# Designing a minibinder for the bacterial ferric uptake regulation protein

Target sequence: MEKLRGLGLKLTPQRIAIMQYLDGNTDHPTADVIHKSLTKKYPTMSMATVYNTLDILTNRGCVRELTIEPQKKRFDPNTTHHHHLICLVCKKIVDVHRVENVHLPPEEQGDFEIIGHHIEFYGMCKPCKEENGGETVKQTGQPKELRKEIP

Starting binder sequence: MTEEEKEEERKKARPYLFRNYKEGLRIVNFRFNRTVKNIEKSGFTLKLAKRLHKEHKREVHEQYQEDLRKVAQ

In silico complex, binder last:
Amino acid sequence: MEKLRGLGLKLTPQRIAIMQYLDGNTDHPTADVIHKSLTKKYPTMSMATVYNTLDILTNRGCVRELTIEPQKKRFDPNTTHHHHLICLVCKKIVDVHRVENVHLPPEEQGDFEIIGHHIEFYGMCKPCKEENGGETVKQTGQPKELRKEIP
Amino acid sequence: MTEEEKEEERKKARPYLFRNYKEGLRIVNFRFNRTVKNIEKSGFTLKLAKRLHKEHKREVHEQYQEDLRKVAQ
Repeated sequence: MEKLRGLGLKLTPQRIAIMQYLDGNTDHPTADVIHKSLTKKYPTMSMATVYNTLDILTNRGCVRELTIEPQKKRFDPNTTHHHHLICLVCKKIVDVHRVENVHLPPEEQGDFEIIGHHIEFYGMCKPCKEENGGETVKQTGQPKELRKEIP
Repeated sequence: MTEEEKEEERKKARPYLFRNYKEGLRIVNFRFNRTVKNIEKSGFTLKLAKRLHKEHKREVHEQYQEDLRKVAQ
């Protein structure tokens, strides 16, 4: 709660409830999950209130919005430096706390003062690779779609 | 809620939801293009990559419509 004191944000009971739900939460909840979890106690809480509160919190640096899942935003109250692995098949997200040898060469840095970075690794998890191993059938006879889209 | 109240809630949420929709399509297209560019090292077949691309675009669209509908419930 002290994080919000310097932001000039009006603290309504519903906004406080959303922030309390997120505090210490490691499940990367969606806006839907947050709303569903809170409507028992706050039956008048609208989805619009949840969306707008999350947008404010994200823009103020109080919560990290995970854009890894294109169709559904997830929210991480842990704003400490860490990275993510994403499976594009099953959409599992895994936190990564250590990535070694990340270095921006001075010639690429230009006249910027670097204050941070974030790395997203995306691909296919091992279980999904094992389940999709049967999709090795070649695409013989397919149109030349790829050459048209990626010259 | 009345139909008027439902539409007012949609107006409040739509700018946020539409921004997310556009960003979601951008991410899906970006990931597809990168997957195809690196297909030999990716563990993906072209067939799987194309299927996932279509599925993920559909999911982004359907989620946007669902999110709008839920605002009005």

All structures and effects on binding described here come from computation rather than experiment.

## Trial 1: Arg31 to Thr, Phe44 to Ile

Changing Arg31 to Thr in the binder's first helix and Phe44 to Ile in its loop is predicted to be neutral, so the starting design remains the parent sequence. Arg31 hydrogen-bonds to the backbone of target Ile68 and lies against Leu88 and Tyr122, while Phe44 covers target Leu88, Gly123 and Met124. Neither smaller replacement keeps a stable contact. The binder shifts, and its Glu59 loses a salt bridge to target Lys91. The contacts do not explain why these losses cost so little.

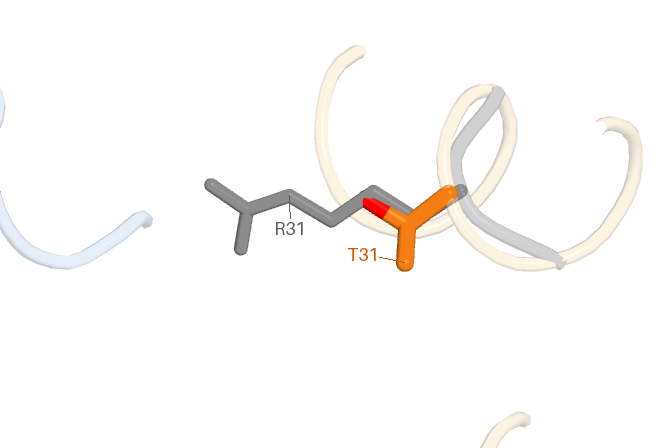
Arg31 to Thr, with the old binder overlaid on the new pose, the old side chain gray and the new one orange; target residues, blue in close-ups, are too distant to appear here. These views use one predicted model apiece and draw its polar contacts as dashes; the text goes by what most predictions agree on, which may be fewer bonds.

## Trial 2: Gln63 to Gly, Asp67 to Asn

Gln63 to Gly and Asp67 to Asn, both in the second helix, give a better predicted binder, which becomes the parent sequence. Gly63 gives up most of the glutamine's packing against target Gln71. Asp67 only grazes target Tyr51, whereas Asn67 hydrogen-bonds to the Gln71 backbone. The binder resettles, gaining hydrogen bonds from its Lys12, Asn20 and Arg31 to target Asn52, Gln71 and Thr67, respectively. An amide can donate a hydrogen bond where a carboxylate cannot, which may contribute, though the two changes are not separated here.

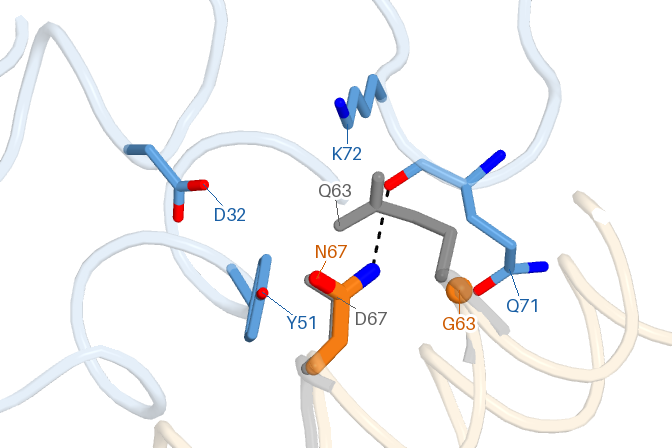
Gln63 to Gly and Asp67 to Asn, with target Asp32, Tyr51, Gln71 and Lys72.

## Trial 3: Thr35 to Ile, Gly63 to Gln

Thr35 to Ile in the first helix, with the reversal of Gly63 to Gln, is expected to hurt, and the pair is dropped. Position 35 only brushes target Leu88 either way. Gln63 again rests on target Gln71, but binder Asn20 trades its backbone hydrogen bond with that residue for a bond to target Lys73, and binder Phe44 leaves Leu88. Extra bulk at either site may disturb how the helices sit.

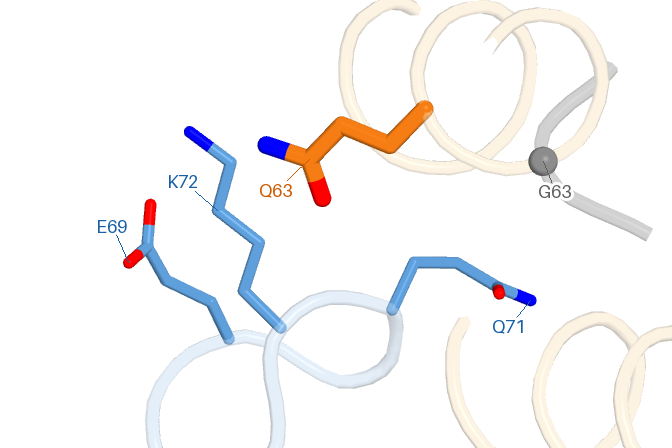
Gly63 to Gln, with target Glu69, Gln71 and Lys72.

## Trial 4: Asn20 to Thr, Glu23 to Ala, Arg51 to Ser

The predicted effect of Asn20 to Thr and Glu23 to Ala in the first helix, with Arg51 to Ser in the second, is negative. Thr20 still lies against target Lys73, but Ala23 cannot keep the glutamate's salt bridge to it. Ser51 loses the arginine's hydrogen bond to target Asn132 and salt bridge to Glu135. These losses plausibly outweigh any relief from removing a negative charge near target Glu65. The parent sequence is unchanged.

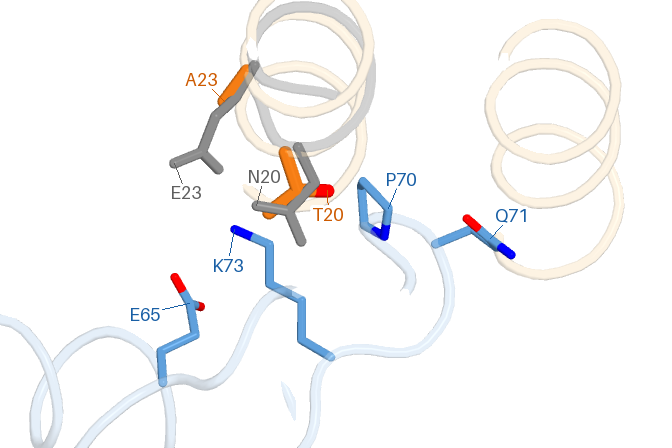
Asn20 to Thr and Glu23 to Ala, with target Glu65, Pro70, Gln71 and Lys73.

## Trial 5: Arg19 to Lys, Glu23 to Tyr, Gly24 to Tyr

Arg19 to Lys, Glu23 to Tyr and Gly24 to Tyr, all in the first helix, are predicted to be strongly deleterious and are not kept. In the parent sequence, Arg19 and Glu23 form salt bridges with target Asp55 and Lys73, and Gly24 just reaches target Pro70. The variant cannot be placed reliably, so its contacts are unknown. The aromatic rings may crowd the target loop carrying Pro70 and Lys73, and Tyr23 has no charge to offer the lysine.

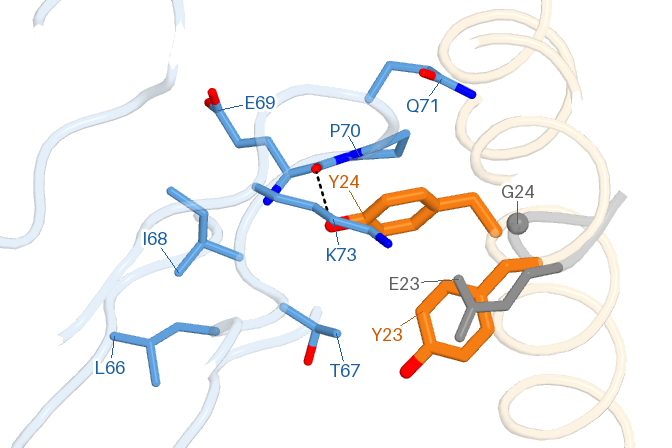
Gly24 to Tyr and Glu23 to Tyr, with target residues including Thr67, Pro70, Gln71 and Lys73.

## Trial 6: Glu9 to Phe, Leu52 to Val

With Glu9 to Phe in the first helix and Leu52 to Val in the second, the design is a poorer predicted binder and is set aside. Glu9 hydrogen-bonds to target Ser46, while Phe9 finds no lasting partner. Val52 meets target Leu88 more fully than the leucine does, but the binder moves, separating its Lys12, Ala13 and Tyr16 from target Asn52, Ala48 and Tyr51. Closer packing at one end seems not to repay loosening at the other.

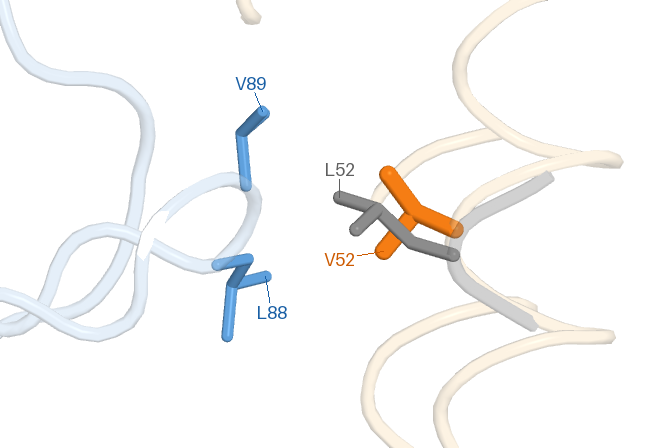
Leu52 to Val near target Leu88 and Val89, with the old binder overlaid on the new pose.

## Trial 7: Arg51 to Lys, Gln65 to Ile

Arg51 to Lys and Gln65 to Ile, both in the second helix, are expected to make little difference, and the parent sequence stands. Lys51 leans on target Val137 in place of the arginine's polar contacts with Asn132 and Glu135. Position 65 has no persistent contact in either form. The arginine's particular interactions therefore appear replaceable.

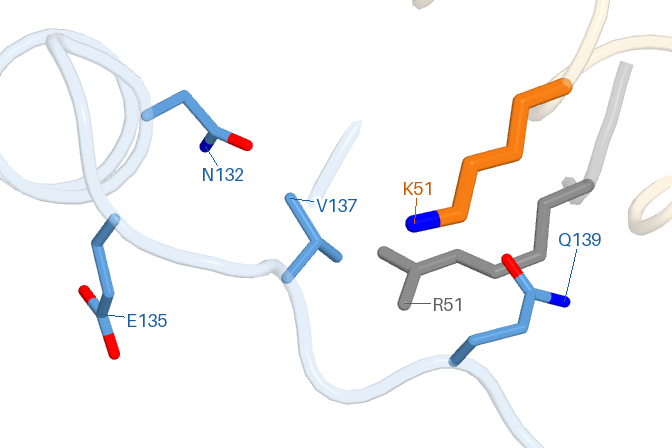
Arg51 to Lys, with target Asn132, Glu135, Val137 and Gln139.

## Trial 8: Ala13 to Gln, Asn20 to Gly, Arg34 to Gly

The first-helix changes Ala13 to Gln, Asn20 to Gly and Arg34 to Gly have a large negative predicted effect and are discarded. In the parent sequence, Ala13 fits against target Ala48, Asn20 engages target Gln71 and Lys73, and Arg34 skims target Tyr122. No dependable complex emerges for the variant. Glutamine may be too large for the alanine's space, and the flexible glycines may destabilize the helix.

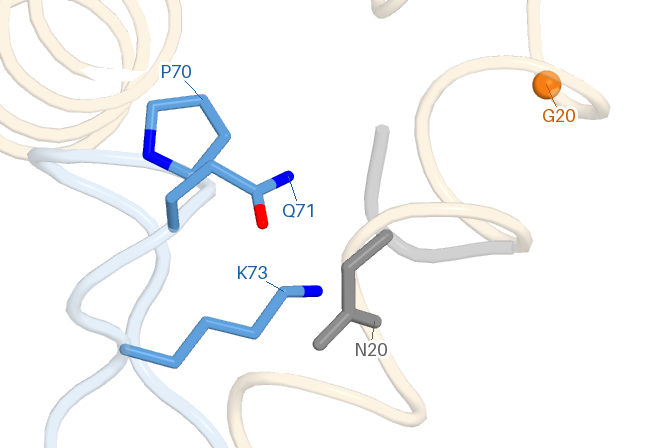
Asn20 to Gly near target Pro70, Gln71 and Lys73, with the variant overlaid on the earlier pose.

## Trial 9: Lys22 to Glu, Thr35 to Val

Lys22 to Glu and Thr35 to Val, both in the first helix, are predicted to be beneficial and enter the parent sequence. Position 22 has no regular target partner before or after, and position 35 stays at the edge of target Leu88. The differences lie elsewhere: binder Phe32 settles on Leu88, and binder Arg31 gains packing with target Tyr122 while losing its bond to Ile68. The backbone hydrogen bond to target Gln71 passes from binder Asn20 to Leu17. The benefit seems indirect, since the changed residues' own contacts do not explain it.

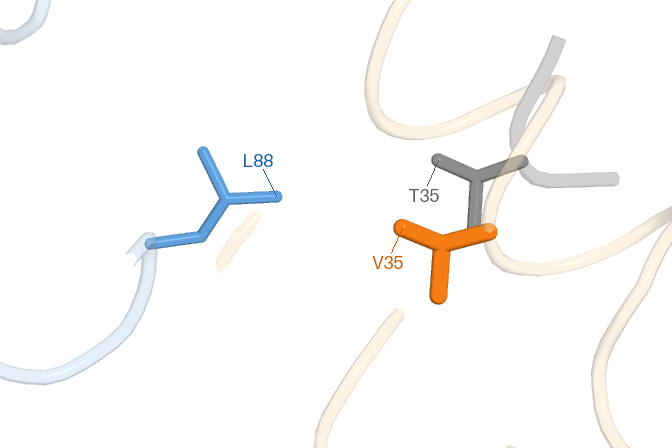
Thr35 to Val, with target Leu88.

## Trial 10: Lys12 to Gln, Phe32 to Lys

Changing Lys12 to Gln and Phe32 to Lys in the first helix yields a much poorer predicted binder, which is not retained. The variant has no trustworthy placement on the target. Lys12 bonds to target Asn52 through its backbone, which glutamine could in principle also do. Lys32, however, puts a charge where a ring lay against target Leu88, a likely mismatch, although this trial does not isolate it.

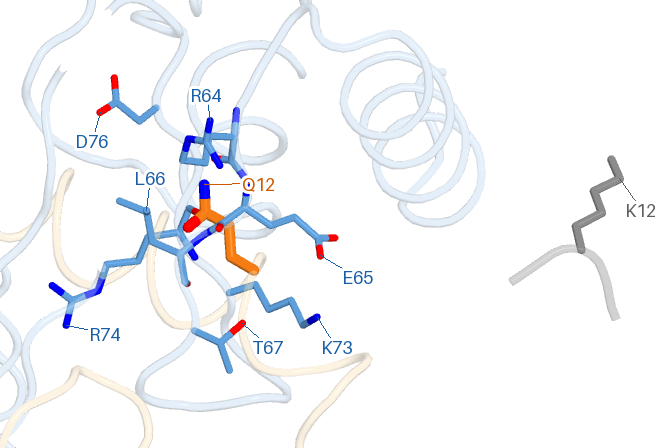
Lys12 to Gln, with the variant overlaid on the earlier pose and target residues including Arg64, Glu65, Lys73 and Arg74.

## Trial 11: Ala13 to Met, Val60 to Tyr

Ala13 to Met in the first helix and Val60 to Tyr in the second are expected to hurt severely, leaving the parent sequence as it is. Ala13 nestles against target Ala48 and Tyr51, and Val60 against target Pro70. With the larger side chains, the binding arrangement is too uncertain to read. One or both sites probably lack room, which would also fit the result with Gln13 in trial 8.

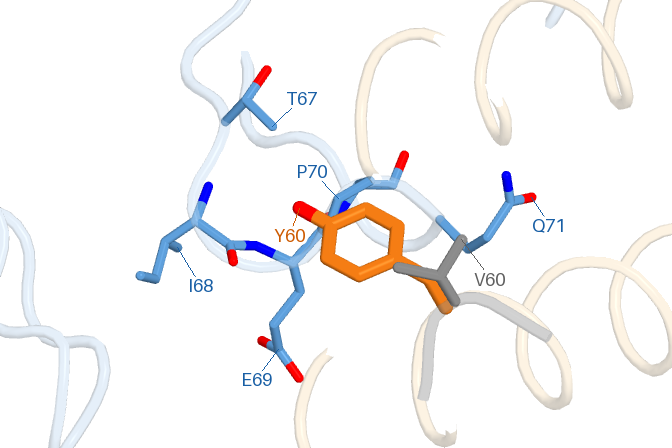
Val60 to Tyr near target Thr67 through Gln71, with the variant overlaid on the earlier pose.

## Trial 12: Glu40 to Asp, Arg51 to Lys, His61 to Tyr

For Glu40 to Asp in the first helix, with Arg51 to Lys and His61 to Tyr in the second, the predicted effect is strongly negative, and none is adopted. Asp40 gains a glancing contact with target Val137, Lys51 loses the salt bridge to target Glu135, and position 61 remains unengaged. Binder Leu17, Phe32 and Thr45 lose contacts with target Gln71, Leu88 and Thr136. Because Lys51 is tolerated in trial 7, the other changes are likelier causes, perhaps through the binder's own fold.

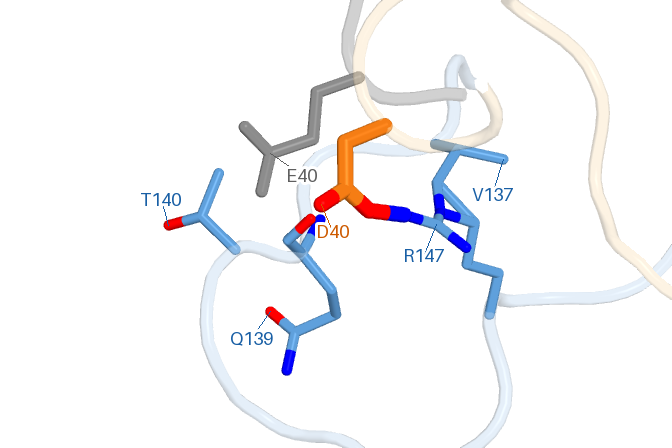
Glu40 to Asp, with target Val137, Gln139, Thr140 and Arg147.

## Trial 13: Arg19 to Tyr, Arg31 to Leu

Together, Arg19 to Tyr and Arg31 to Leu in the first helix are predicted to be highly deleterious and are not carried forward. Arg19 pairs with target Asp55. Arg31 pairs with target Glu120, bonds to the Thr67 backbone and lies on Tyr122. The variant yields no credible bound structure. Neither new side chain can form a salt bridge, but losing Arg31 is tolerated in trial 1, so the cause may be the loss of Arg19, leucine itself or the combination.

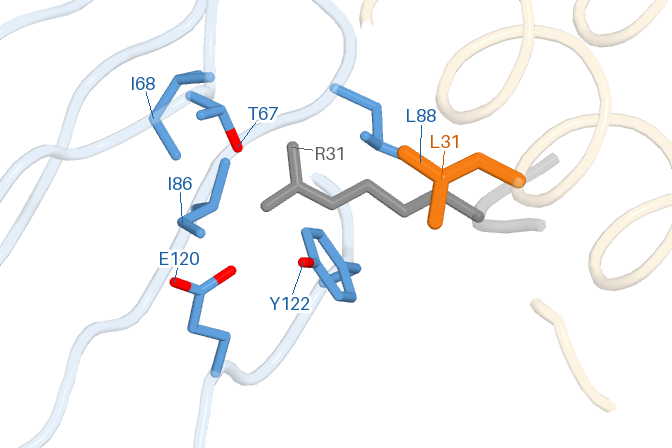
Arg31 to Leu, with target residues including Thr67, Leu88, Glu120 and Tyr122.

## Trial 14: Pro15 to Ala, Asn29 to Asp, Arg51 to Lys

Pro15 to Ala and Asn29 to Asp in the first helix, with Arg51 to Lys in the second, are expected to help and join the parent sequence. None of the new side chains holds a target contact, and the salt bridge from position 51 to target Glu135 disappears. The binder shifts so that its Glu9 hydrogen-bonds to target Thr49, and the backbones of its Glu9 and Ala13 bond to target Asn52. Proline interrupts helical hydrogen bonding, so replacing it may let this stretch sit better, though that change is not tested alone.

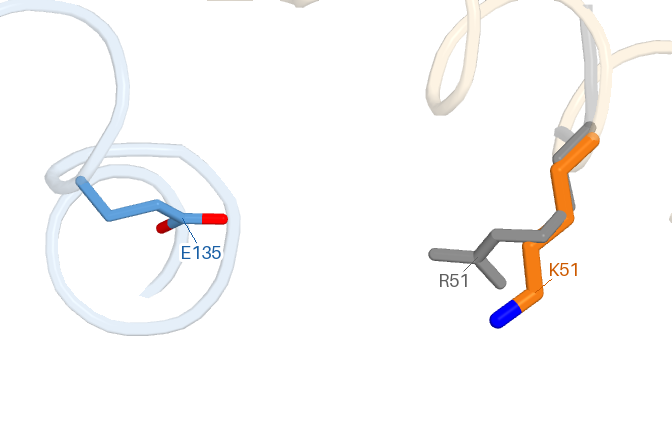
Arg51 to Lys, with target Glu135.

## Trial 15: Leu17 to Lys, Glu59 to Ile

Leu17 to Lys in the first helix and Glu59 to Ile in the second make a far poorer predicted binder, so both are dropped. Like the leucine, Lys17 lies on target Tyr51, and it adds a backbone bond to target Gln71, but binder Asn67 loses its packing on that tyrosine. Ile59 removes a like charge near target Glu69 along with the salt bridge to target Lys91. The lost pairing and a new charge beside the ring may both contribute.

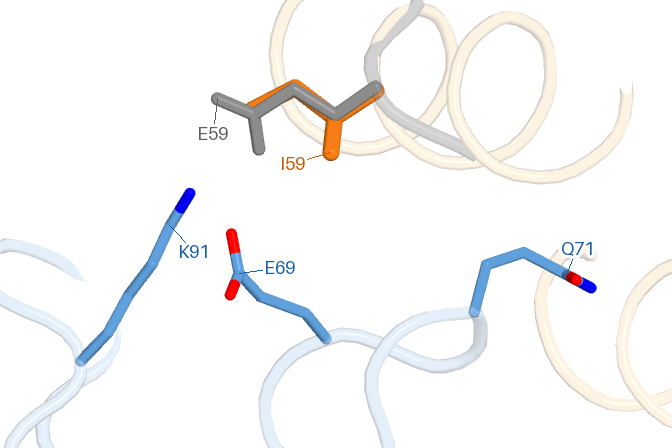
Glu59 to Ile, with target Glu69, Gln71 and Lys91.

## Trial 16: Glu9 to Pro, Phe44 to Lys, Asn67 to Asp

Glu9 to Pro in the first helix, Phe44 to Lys in the loop and Asn67 to Asp in the second helix are expected to hurt greatly, and the parent sequence is retained. In a shifted pose, Pro9 keeps the backbone bond to target Asn52 but loses the bond to Thr49. Lys44 abandons the patch formed by target Leu88, Val89, Gly123 and Met124. Asp67 still engages target Tyr51 but no longer bonds to the Gln71 backbone. Any of these losses could matter.

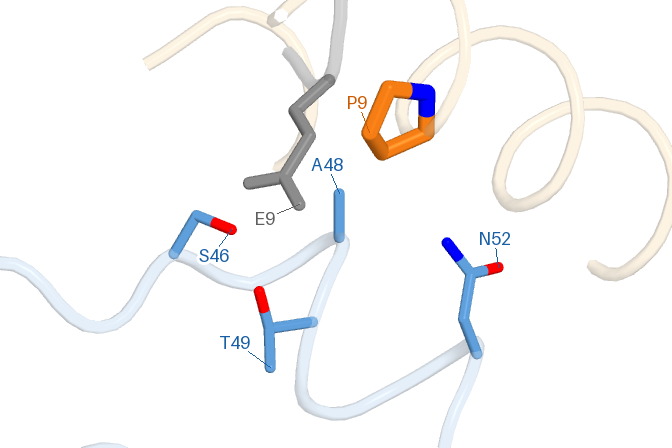
Glu9 to Pro, with target Ser46, Ala48, Thr49 and Asn52.

## The final design

The best design comes from trial 14 and is a far better predicted binder than the start. It carries Pro15 to Ala, Lys22 to Glu, Asn29 to Asp, Thr35 to Val, Arg51 to Lys, Gln63 to Gly and Asp67 to Asn, and its interface is modelled with confidence.

Final binder sequence: MTEEEKEEERKKARAYLFRNYEEGLRIVDFRFNRVVKNIEKSGFTLKLAKKLHKEHKREVHEGYQENLRKVAQ

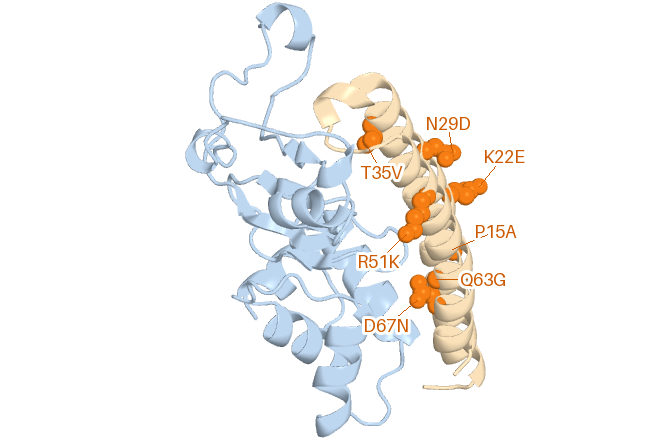
The final complex, with the target pale blue, the binder pale orange and side chains that differ from the start as orange spheres.

## What this target wants from a binder

The predictions favor nonpolar packing in three areas. Around target Ala48 and Tyr51, the binder offers a small Ala13 alongside Tyr16, Leu17 and Val71. At target Thr67 and Pro70, it uses aliphatic Ile27 and Val60, with glycines nearby at 24 and 63. Around target Leu88 and Val89, it places Phe32, Phe44, Leu52 and the ring of His56.

The favored polar contacts pair binder Arg19, Glu23, Arg31, Glu59 and Lys70 with target Asp55, Lys73, Glu120, Lys91 and Asp32, respectively. Binder Glu9 hydrogen-bonds to target Thr49, and an amide at binder position 67 reaches the backbone of target Gln71. Positions outside the interface also seem to count, including a helix-friendly alanine at 15.

The predictions disfavor variants that add bulk at binder positions 13, 24 or 60, put lysine at the nonpolar positions 17, 32 or 44, introduce glycine or proline into the first helix, or remove several salt bridges together. These preferences are inferred from grouped changes, and a contact need not be essential: the starting design tolerates losing Arg31 and Phe44, and the final one does without Arg51.